# Mutating a minibinder against a flavoprotein

The target is a flavoprotein from Bacteria candidate phyla.

Target sequence: MKIAWCITGAEMFLNEVIELIRKIDKEKVEIFLSKSAMEILARYKILEKLEGYKINDEGNTSIFVITKLFSGRFDKIVIAPCSTNTIAKMVHGISDTLVTNIFSQGGKLRIPIYILPSDNQEFIEFSTISGKKHLLFMREIDRENLKKLAKFEGVKIFNNVRELEAALFDQG

Starting minibinder: GIANLEALFAATRRLYQAAAEYARHGDLAGYNRELNEVRKFGPSEAEMKELEDDLQETIEWVRSQQ

Computed backbone of the complex, before any changes:
Amino acid sequence: MKIAWCITGAEMFLNEVIELIRKIDKEKVEIFLSKSAMEILARYKILEKLEGYKINDEGNTSIFVITKLFSGRFDKIVIAPCSTNTIAKMVHGISDTLVTNIFSQGGKLRIPIYILPSDNQEFIEFSTISGKKHLLFMREIDRENLKKLAKFEGVKIFNNVRELEAALFDQG
Amino acid sequence: GIANLEALFAATRRLYQAAAEYARHGDLAGYNRELNEVRKFGPSEAEMKELEDDLQETIEWVRSQQ
Repeated sequence: MKIAWCITGAEMFLNEVIELIRKIDKEKVEIFLSKSAMEILARYKILEKLEGYKINDEGNTSIFVITKLFSGRFDKIVIAPCSTNTIAKMVHGISDTLVTNIFSQGGKLRIPIYILPSDNQEFIEFSTISGKKHLLFMREIDRENLKKLAKFEGVKIFNNVRELEAALFDQG
Repeated sequence: GIANLEALFAATRRLYQAAAEYARHGDLAGYNRELNEVRKFGPSEAEMKELEDDLQETIEWVRSQQ
């Protein structure tokens, strides 16, 4: 089984996702980074953890890289973490980024797509640099987009990395 | 780019079909013709190398099924 693993620009779940990827043999996964994902991985110096993995960085690849999907080598697409903005594009048929093109072409190829949304809670608490605590509430449009995404043929949505890991390894 | 993308994807599908046909029946001319159509989209040497490697794997897989 070979996986096309897409990473979008979200910090939620990112460390857990990277550790999950590292449990997969390097030859069984190929990584596709959005521009925002590359910025986050570089900012937190996480790219070293992916040494030896084949990485396709949106900022350094052409759209030609998507033709890899037609090889028949990929048995699964994983989009984790999947940002709210990427979900909005996907459910509205917008394919203007590396990851949204992989989603649309993968769907046309009937490749199963596993998605871990970065924003999947009614609200989250976070602290600013000053230590002040805030609540971020899920917008109604984000909730609606998640419901639409769940209806796409061949798409599975996961609530956390543990559930995603179980689906990737326990079904073998 | 949308029309360009769709044309690229269509040309790539035909190329994989031609690779399989070449593997089954030896139609090298048909394979080379479709390969050249994809080259017209201007991929880098590295991108073209990766595609050709994937096509070779397809050819080998099809031959193993005969």

All structures and binding effects described here were computed, and none was measured.

## Y16→F + P43→L

The binder's Y16, in helix 1, lay against target F70 and S71, and its loop residue P43 touched target F64. The predicted effect on binding was negligible, so the starting design remained the parent, the best design so far.

Both replacements kept those partners, although binder V38 lost touch with F64. The tyrosine hydroxyl seemed dispensable in this setting.

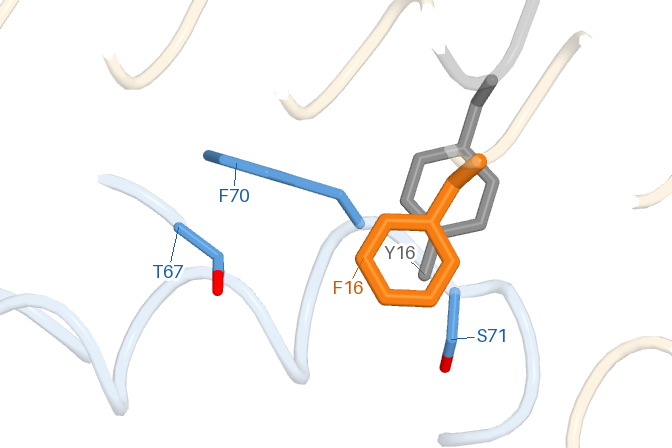
Y16→F beside target T67, F70 and S71, with the old side chain gray, the new one orange and the target's residues blue. Each close-up shows one of several predicted models, with close polar atoms joined by dashes; the text goes by what most predictions agree on, which may be fewer bonds.

## F9→Q + E47→Y

In helix 1, binder F9 rested on target I66, F70 and Q105. In helix 3, binder E47 hydrogen-bonded to target S62 and touched F64. Introducing both mutations brought a steep decline in predicted binding.

The mutant could not be placed reliably on the target. A polar amide may have suited the largely hydrophobic patch poorly, or tyrosine may have crowded F64.

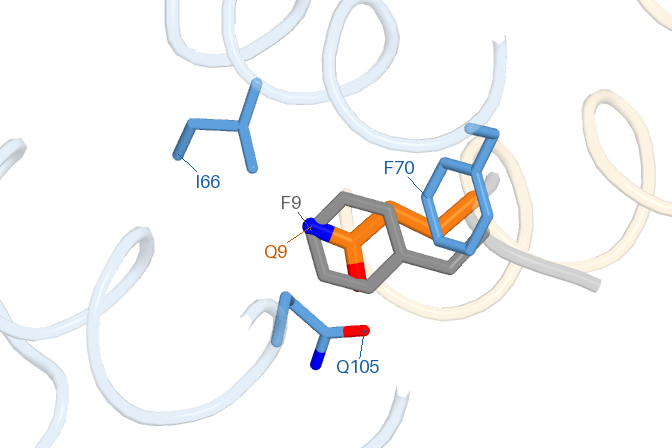
F9→Q laid onto the earlier design's pose, with target I66, F70 and Q105.

## F9→I

Binder F9, the ring against target I66, F70 and Q105, was next changed alone. This mutant was expected to bind about as well as the parent.

Isoleucine still reached F70 and Q105 but not I66, and binder R13 slipped off F70. A smaller hydrophobic side chain apparently sufficed.

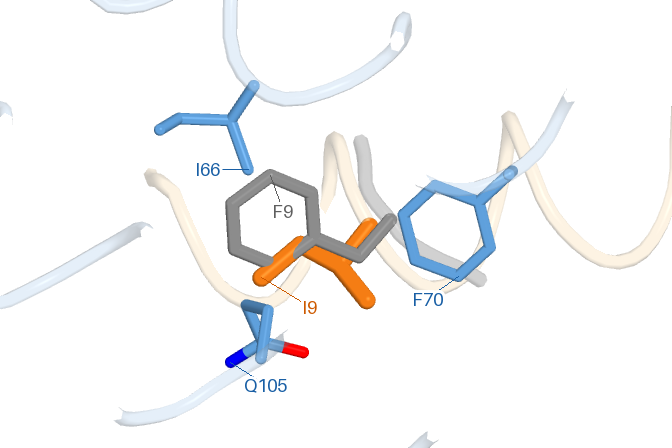
F9→I with target I66, F70 and Q105.

## A29→E + D54→Y

Binder A29, in helix 2, had no steady target contact, while binder D54, in helix 3, touched target S71 and formed a salt bridge with R73. Once both mutations were made, the modelled interaction was greatly strengthened, and this mutant became the parent.

Binder Y54 hydrogen-bonded to target E30 and lay against K68, while binder E29 made no steady contact. In helix 1, F9 and Y16 gained contact with target T67 as L8 lost it. Tyrosine can cover a lysine's hydrocarbon stem while offering a hydroxyl, a plausible source of the gain, but neither mutation was tested alone.

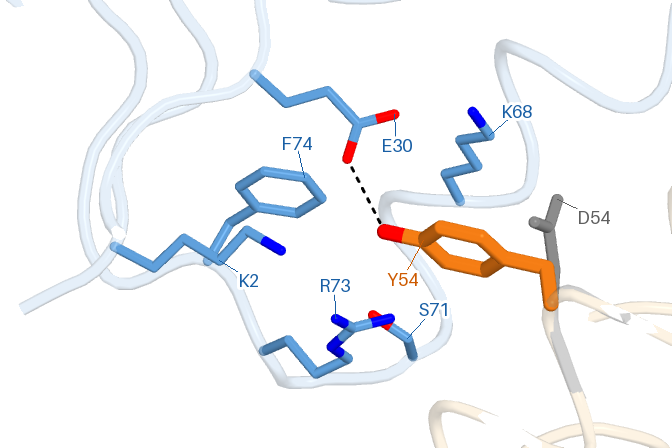
D54→Y, with the old binder laid onto the new pose, among target K2, E30, K68, S71, R73 and F74.

## T12→H + Y16→W

One turn apart in helix 1, binder T12 and Y16 both touched target T67 and F70, with Y16 also reaching S71. Predicted engagement of the target was sharply reduced relative to the parent.

No dependable binding arrangement emerged. Both side chains had grown, so crowding against the target helix was a reasonable explanation, though either could have been responsible.

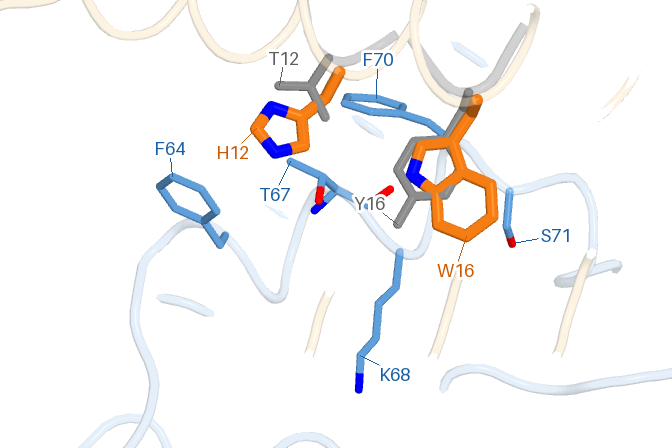
Y16→W and T12→H with target F64, T67, K68, F70 and S71.

## E57→I

In the parent, binder E57 in helix 3 formed salt bridges with target K54 and R73. Putting isoleucine there gave a large drop in computed binding.

Isoleucine touched R73 but could not pair with its charge. Binder E50 picked up a salt bridge to target K54, evidently without making up the loss. These basic residues probably favored an acid at position 57.

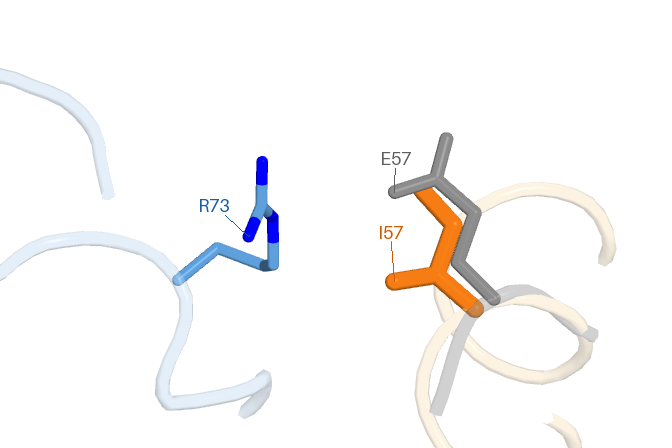
E57→I, with the old binder laid onto the new pose, beside target R73.

## E57→Q

Glutamine kept roughly the shape of binder E57, the partner of target K54 and R73, while removing its charge. The mutant was predicted to bind far less tightly than the parent.

Q57 only grazed R73, and binder T58 lost target S71. Because size and polarity were largely retained, the comparison pointed to the negative charge itself.

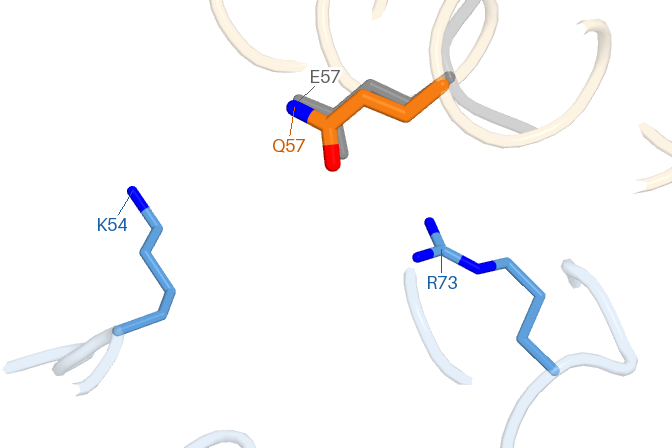
E57→Q with target K54 and R73.

## E50→H + Y54→Q

In helix 3, binder E50 hydrogen-bonded to target S62, while binder Y54 bonded to target E30 and leaned on K68. With both replaced, the predicted interaction was preserved at about the parent's level, and the parent was kept.

H50 retained a hydrogen bond to S62 and touched target V65. Q54 stayed against K68 and hydrogen-bonded to target T67 and the backbone of F64. These new contacts may have offset the lost ones, so tyrosine was not essential in this pairing.

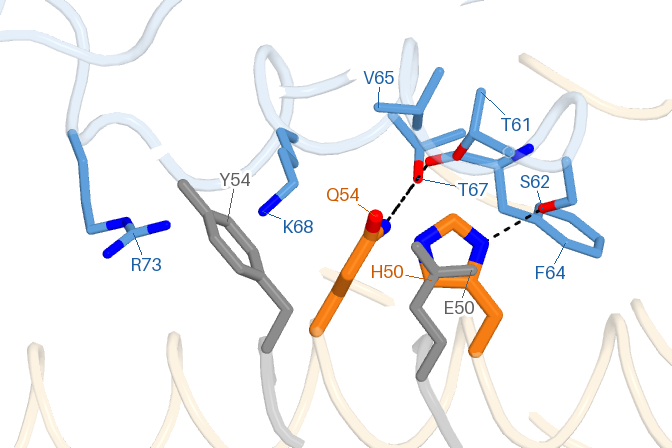
Y54→Q and E50→H with target T61, S62, F64, V65, T67, K68 and R73.

## E57→L

Leucine next replaced binder E57, which bridged target K54 and R73. The computed effect on binding was a severe reduction.

L57 scarcely reached R73, and binder F9 and Y16 lost target T67. Isoleucine, glutamine and leucine differed in shape and polarity but all lacked a charge, the likeliest common cause of their losses.

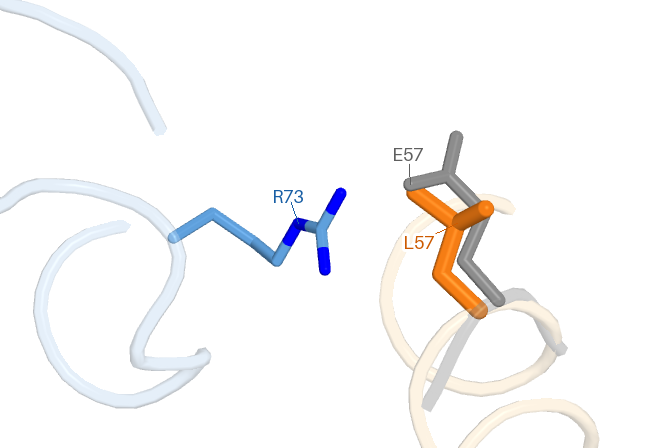
E57→L, with the old binder laid onto the new pose, beside target R73.

## L8→M

Binder L8, in helix 1, sat against target I63 and F64. Introducing methionine produced no real shift in predicted binding, and the parent stayed.

M8 kept both partners and also reached target T67. One hydrophobic side chain seemingly served as well as the other, despite the added contact.

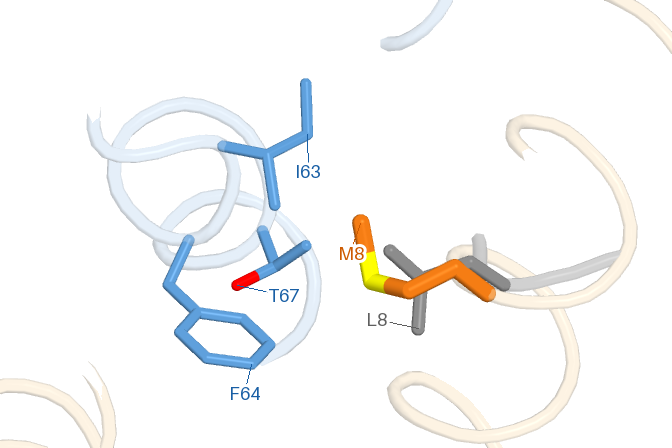
L8→M with target I63, F64 and T67.

## E52→Q

Binder E52, in helix 3, had no steady contact with the target. The glutamine mutant was expected to bind more tightly than the parent, and it was carried forward as the new parent.

Q52 made no steady contact either. Elsewhere, binder E6 gained a salt bridge with target K108, binder F9 reached target I63, and binder Y16 hydrogen-bonded to the backbone of target T67, while binder Y54 lost its bond to target E30. Any effect was presumably indirect, since the contacts did not reveal how it arose.

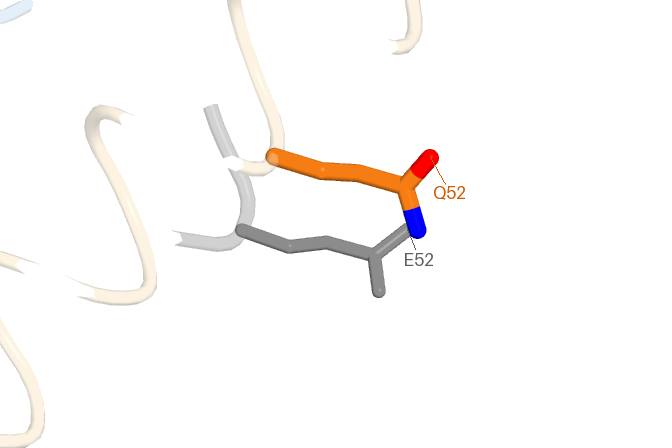
E52→Q, with no target residue close enough to be drawn.

## F9→Y + R13→A

In helix 1, binder F9 now touched target I63, T67, F70 and Q105, and binder R13 lay against F70. Once these mutations were made, modelled binding remained much like the parent's, and neither was kept.

Y9 hydrogen-bonded to the backbone of I63 and reached target I66, while binder L5 lost I63. Even alanine at binder position 13 still touched F70, suggesting that arginine's long, charged tip added little.

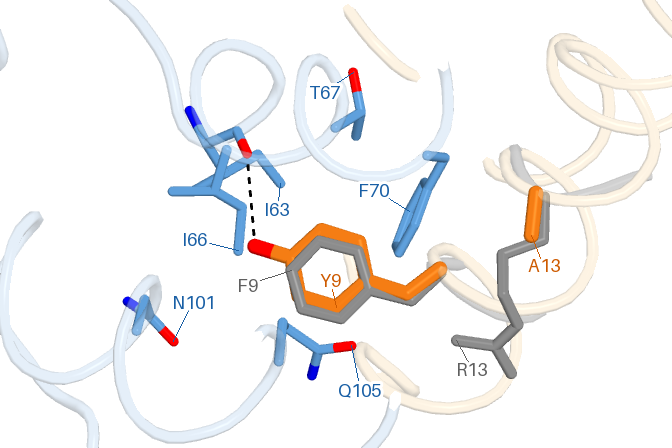
F9→Y and R13→A with target I63, I66, T67, F70, N101 and Q105.

## V38→R

Binder V38, in helix 2, was one of several side chains gathered around target F64. With arginine there, predicted engagement fell far below the parent's.

The mutant had no trustworthy placement on the target. A long, charged side chain probably fitted badly into the hydrophobic cluster around that ring.

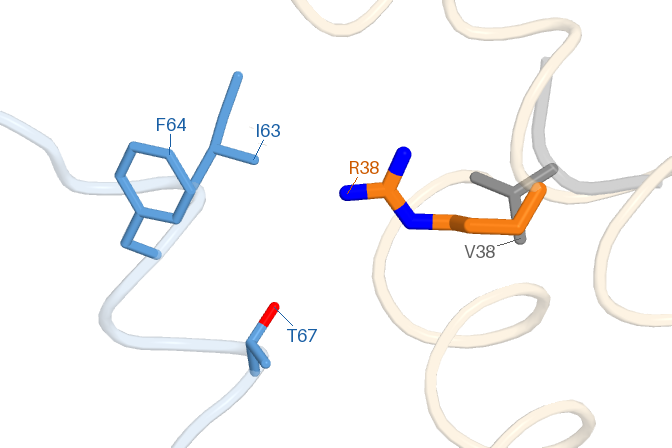
V38→R with target I63, F64 and T67.

## R13→Q

Binder R13, which rested on target F70, was now changed alone. Introducing glutamine left computed binding essentially unchanged, and the parent was retained.

Q13 still touched F70, although binder Y16 lost its hydrogen bond to the backbone of target T67. As with alanine, contact with F70 did not appear to need a positive charge.

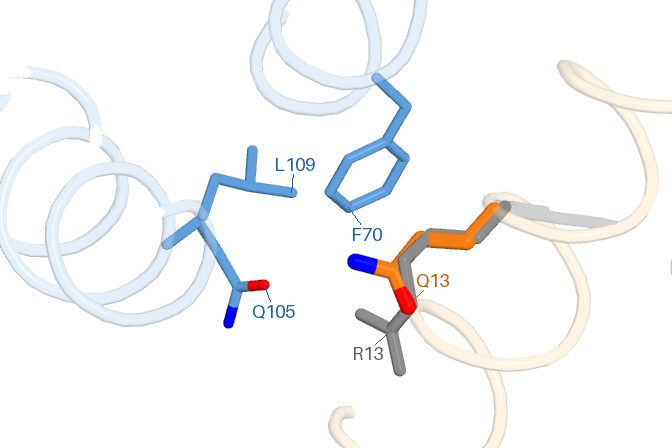
R13→Q with target F70, Q105 and L109.

## L5→P

Near the start of helix 1, binder L5 touched target I63. The proline mutant was predicted to bind about as well as the parent, which stayed in place.

P5 barely reached I63, but binder L8 took up that contact. Proline usually disrupts helices, and its position near the N-terminus may have made it tolerable.

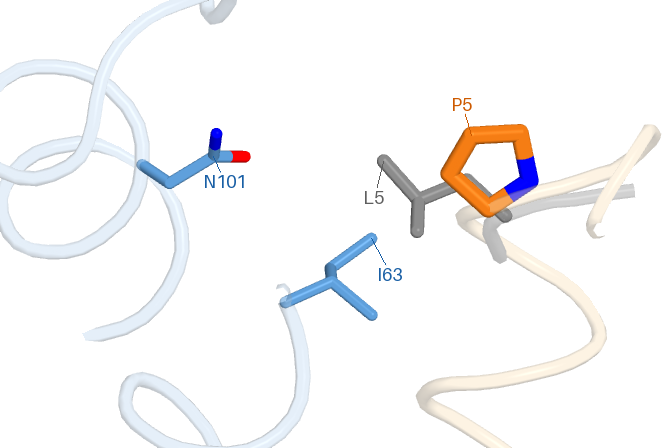
L5→P with target I63 and N101.

## E6→T

Binder E6, in helix 1, formed a salt bridge with target K108. Once threonine replaced it, the modelled interaction held at the parent's level, and the mutation was not adopted.

T6 had no steady target contact. Unlike the bridges from binder E57, this one seemed expendable, perhaps because exposed ion pairs compete with water.

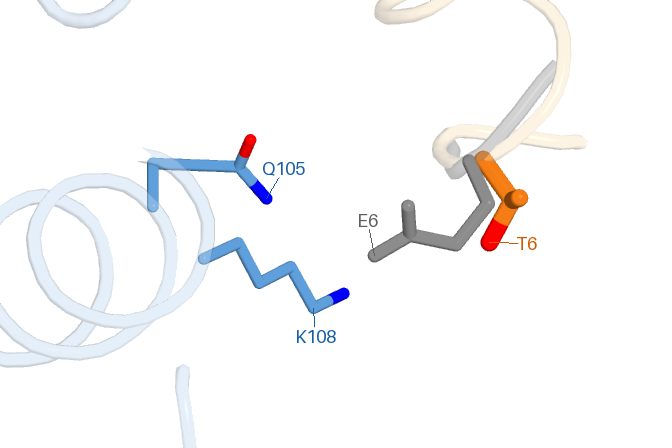
E6→T with target Q105 and K108.

## L5→F + L51→F

Binder L5 in helix 1 touched target I63, and binder L51 in helix 3 touched target F64. The predicted effect of the pair was a drastic weakening of binding.

No reliable complex was obtained. Added bulk beside these neighboring target residues may have prevented a close fit, but this mutant alone could not show where.

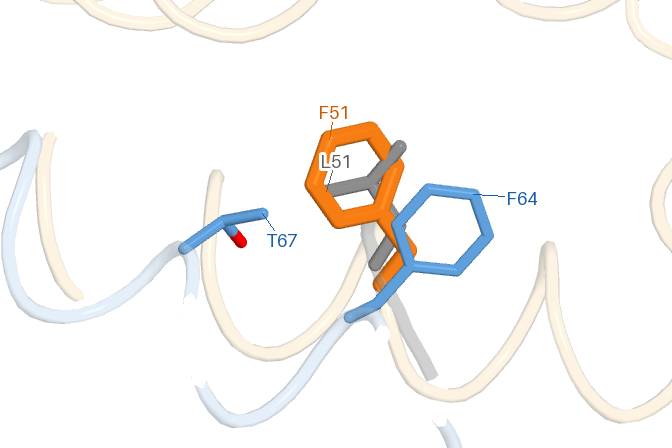
L51→F laid onto the earlier design's pose, with target F64 and T67.

## L51→F

This mutant changed only binder L51, the leucine against target F64. Introducing phenylalanine gave no appreciable shift in expected binding, so the parent stood.

F51 kept the contact with F64, and binder T12 gained one, while binder E6 lost its bridge to target K108. The double mutant's large loss therefore probably came from L5→F or from the combination.

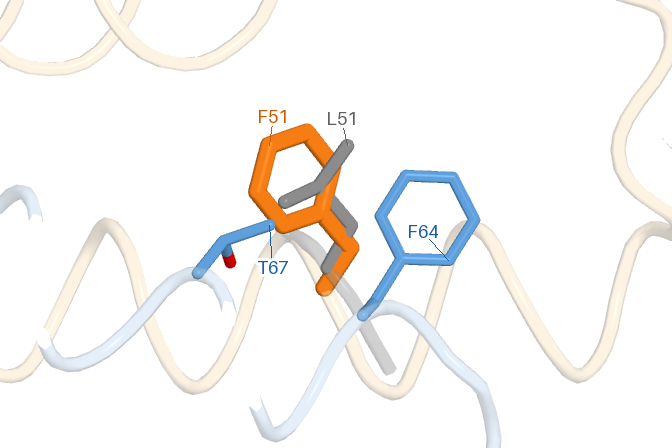
L51→F with target F64 and T67.

## P43→L

Binder P43 touched target F64 from the loop between helices 2 and 3. The leucine mutant was predicted to bind less tightly than the parent and was set aside.

L43 still touched F64, but binder V38 lost that contact, binder E47 came away from target S62, and binder E50 from target T61. Proline may have helped hold the loop and adjoining helices in position. The same mutation had been tolerated alongside Y16→F in the starting design, so its cost seemed to depend on context.

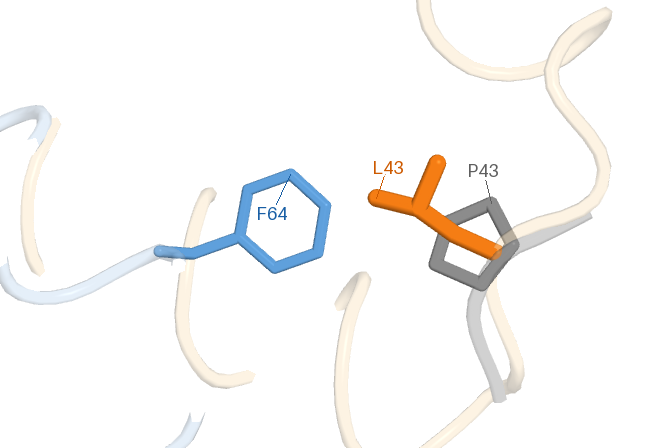
P43→L with target F64.

## The final design and what the target favored

The best design carried A29→E + D54→Y + E52→Q. It was predicted to bind far better than the starting design, with a confidently modelled interface.

Final sequence: GIANLEALFAATRRLYQAAAEYARHGDLEGYNRELNEVRKFGPSEAEMKELQDYLQETIEWVRSQQ

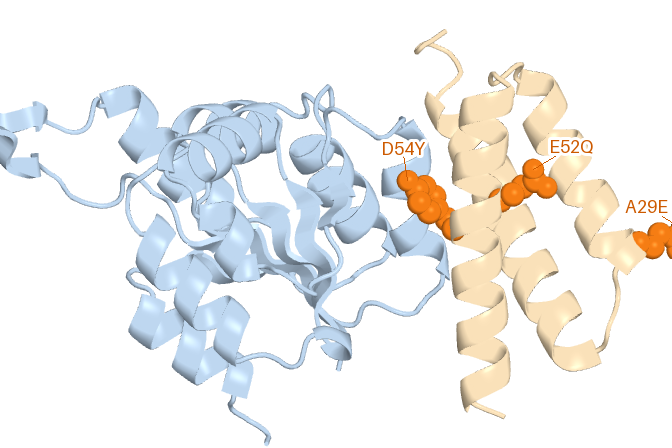
The whole final complex, with the target pale blue, the binder pale orange and the side chains that differ from the start as orange spheres.

The predictions favored hydrophobic cover for the target helix bearing I63, F64, T67 and F70. Binder L8, V38, P43, L51 and Y54 surrounded target F64, while binder F9, T12 and Y16 covered target T67 and F70. Methionine at binder position 8, isoleucine at 9 and phenylalanine at 51 were each tolerated, whereas valine was preferred to arginine at 38 and, in the final design, proline to leucine at 43. Enlarging 12 and 16 together, enlarging 5 and 51 together, and combining F9→Q with E47→Y were all strongly disfavored.

The clearest polar preference was for glutamate at binder position 57, facing target K54, K68 and R73, where every neutral replacement tried was costly. The charges at binder positions 6 and 13 mattered little. Tyrosine at 54, introduced with glutamate at 29, was favored over the original pair, though glutamine served alongside histidine at 50. Glutamine was also favored at 52, away from the target. Above all, the predictions favored keeping the acid at 57 and a close, uncharged fit around target F64.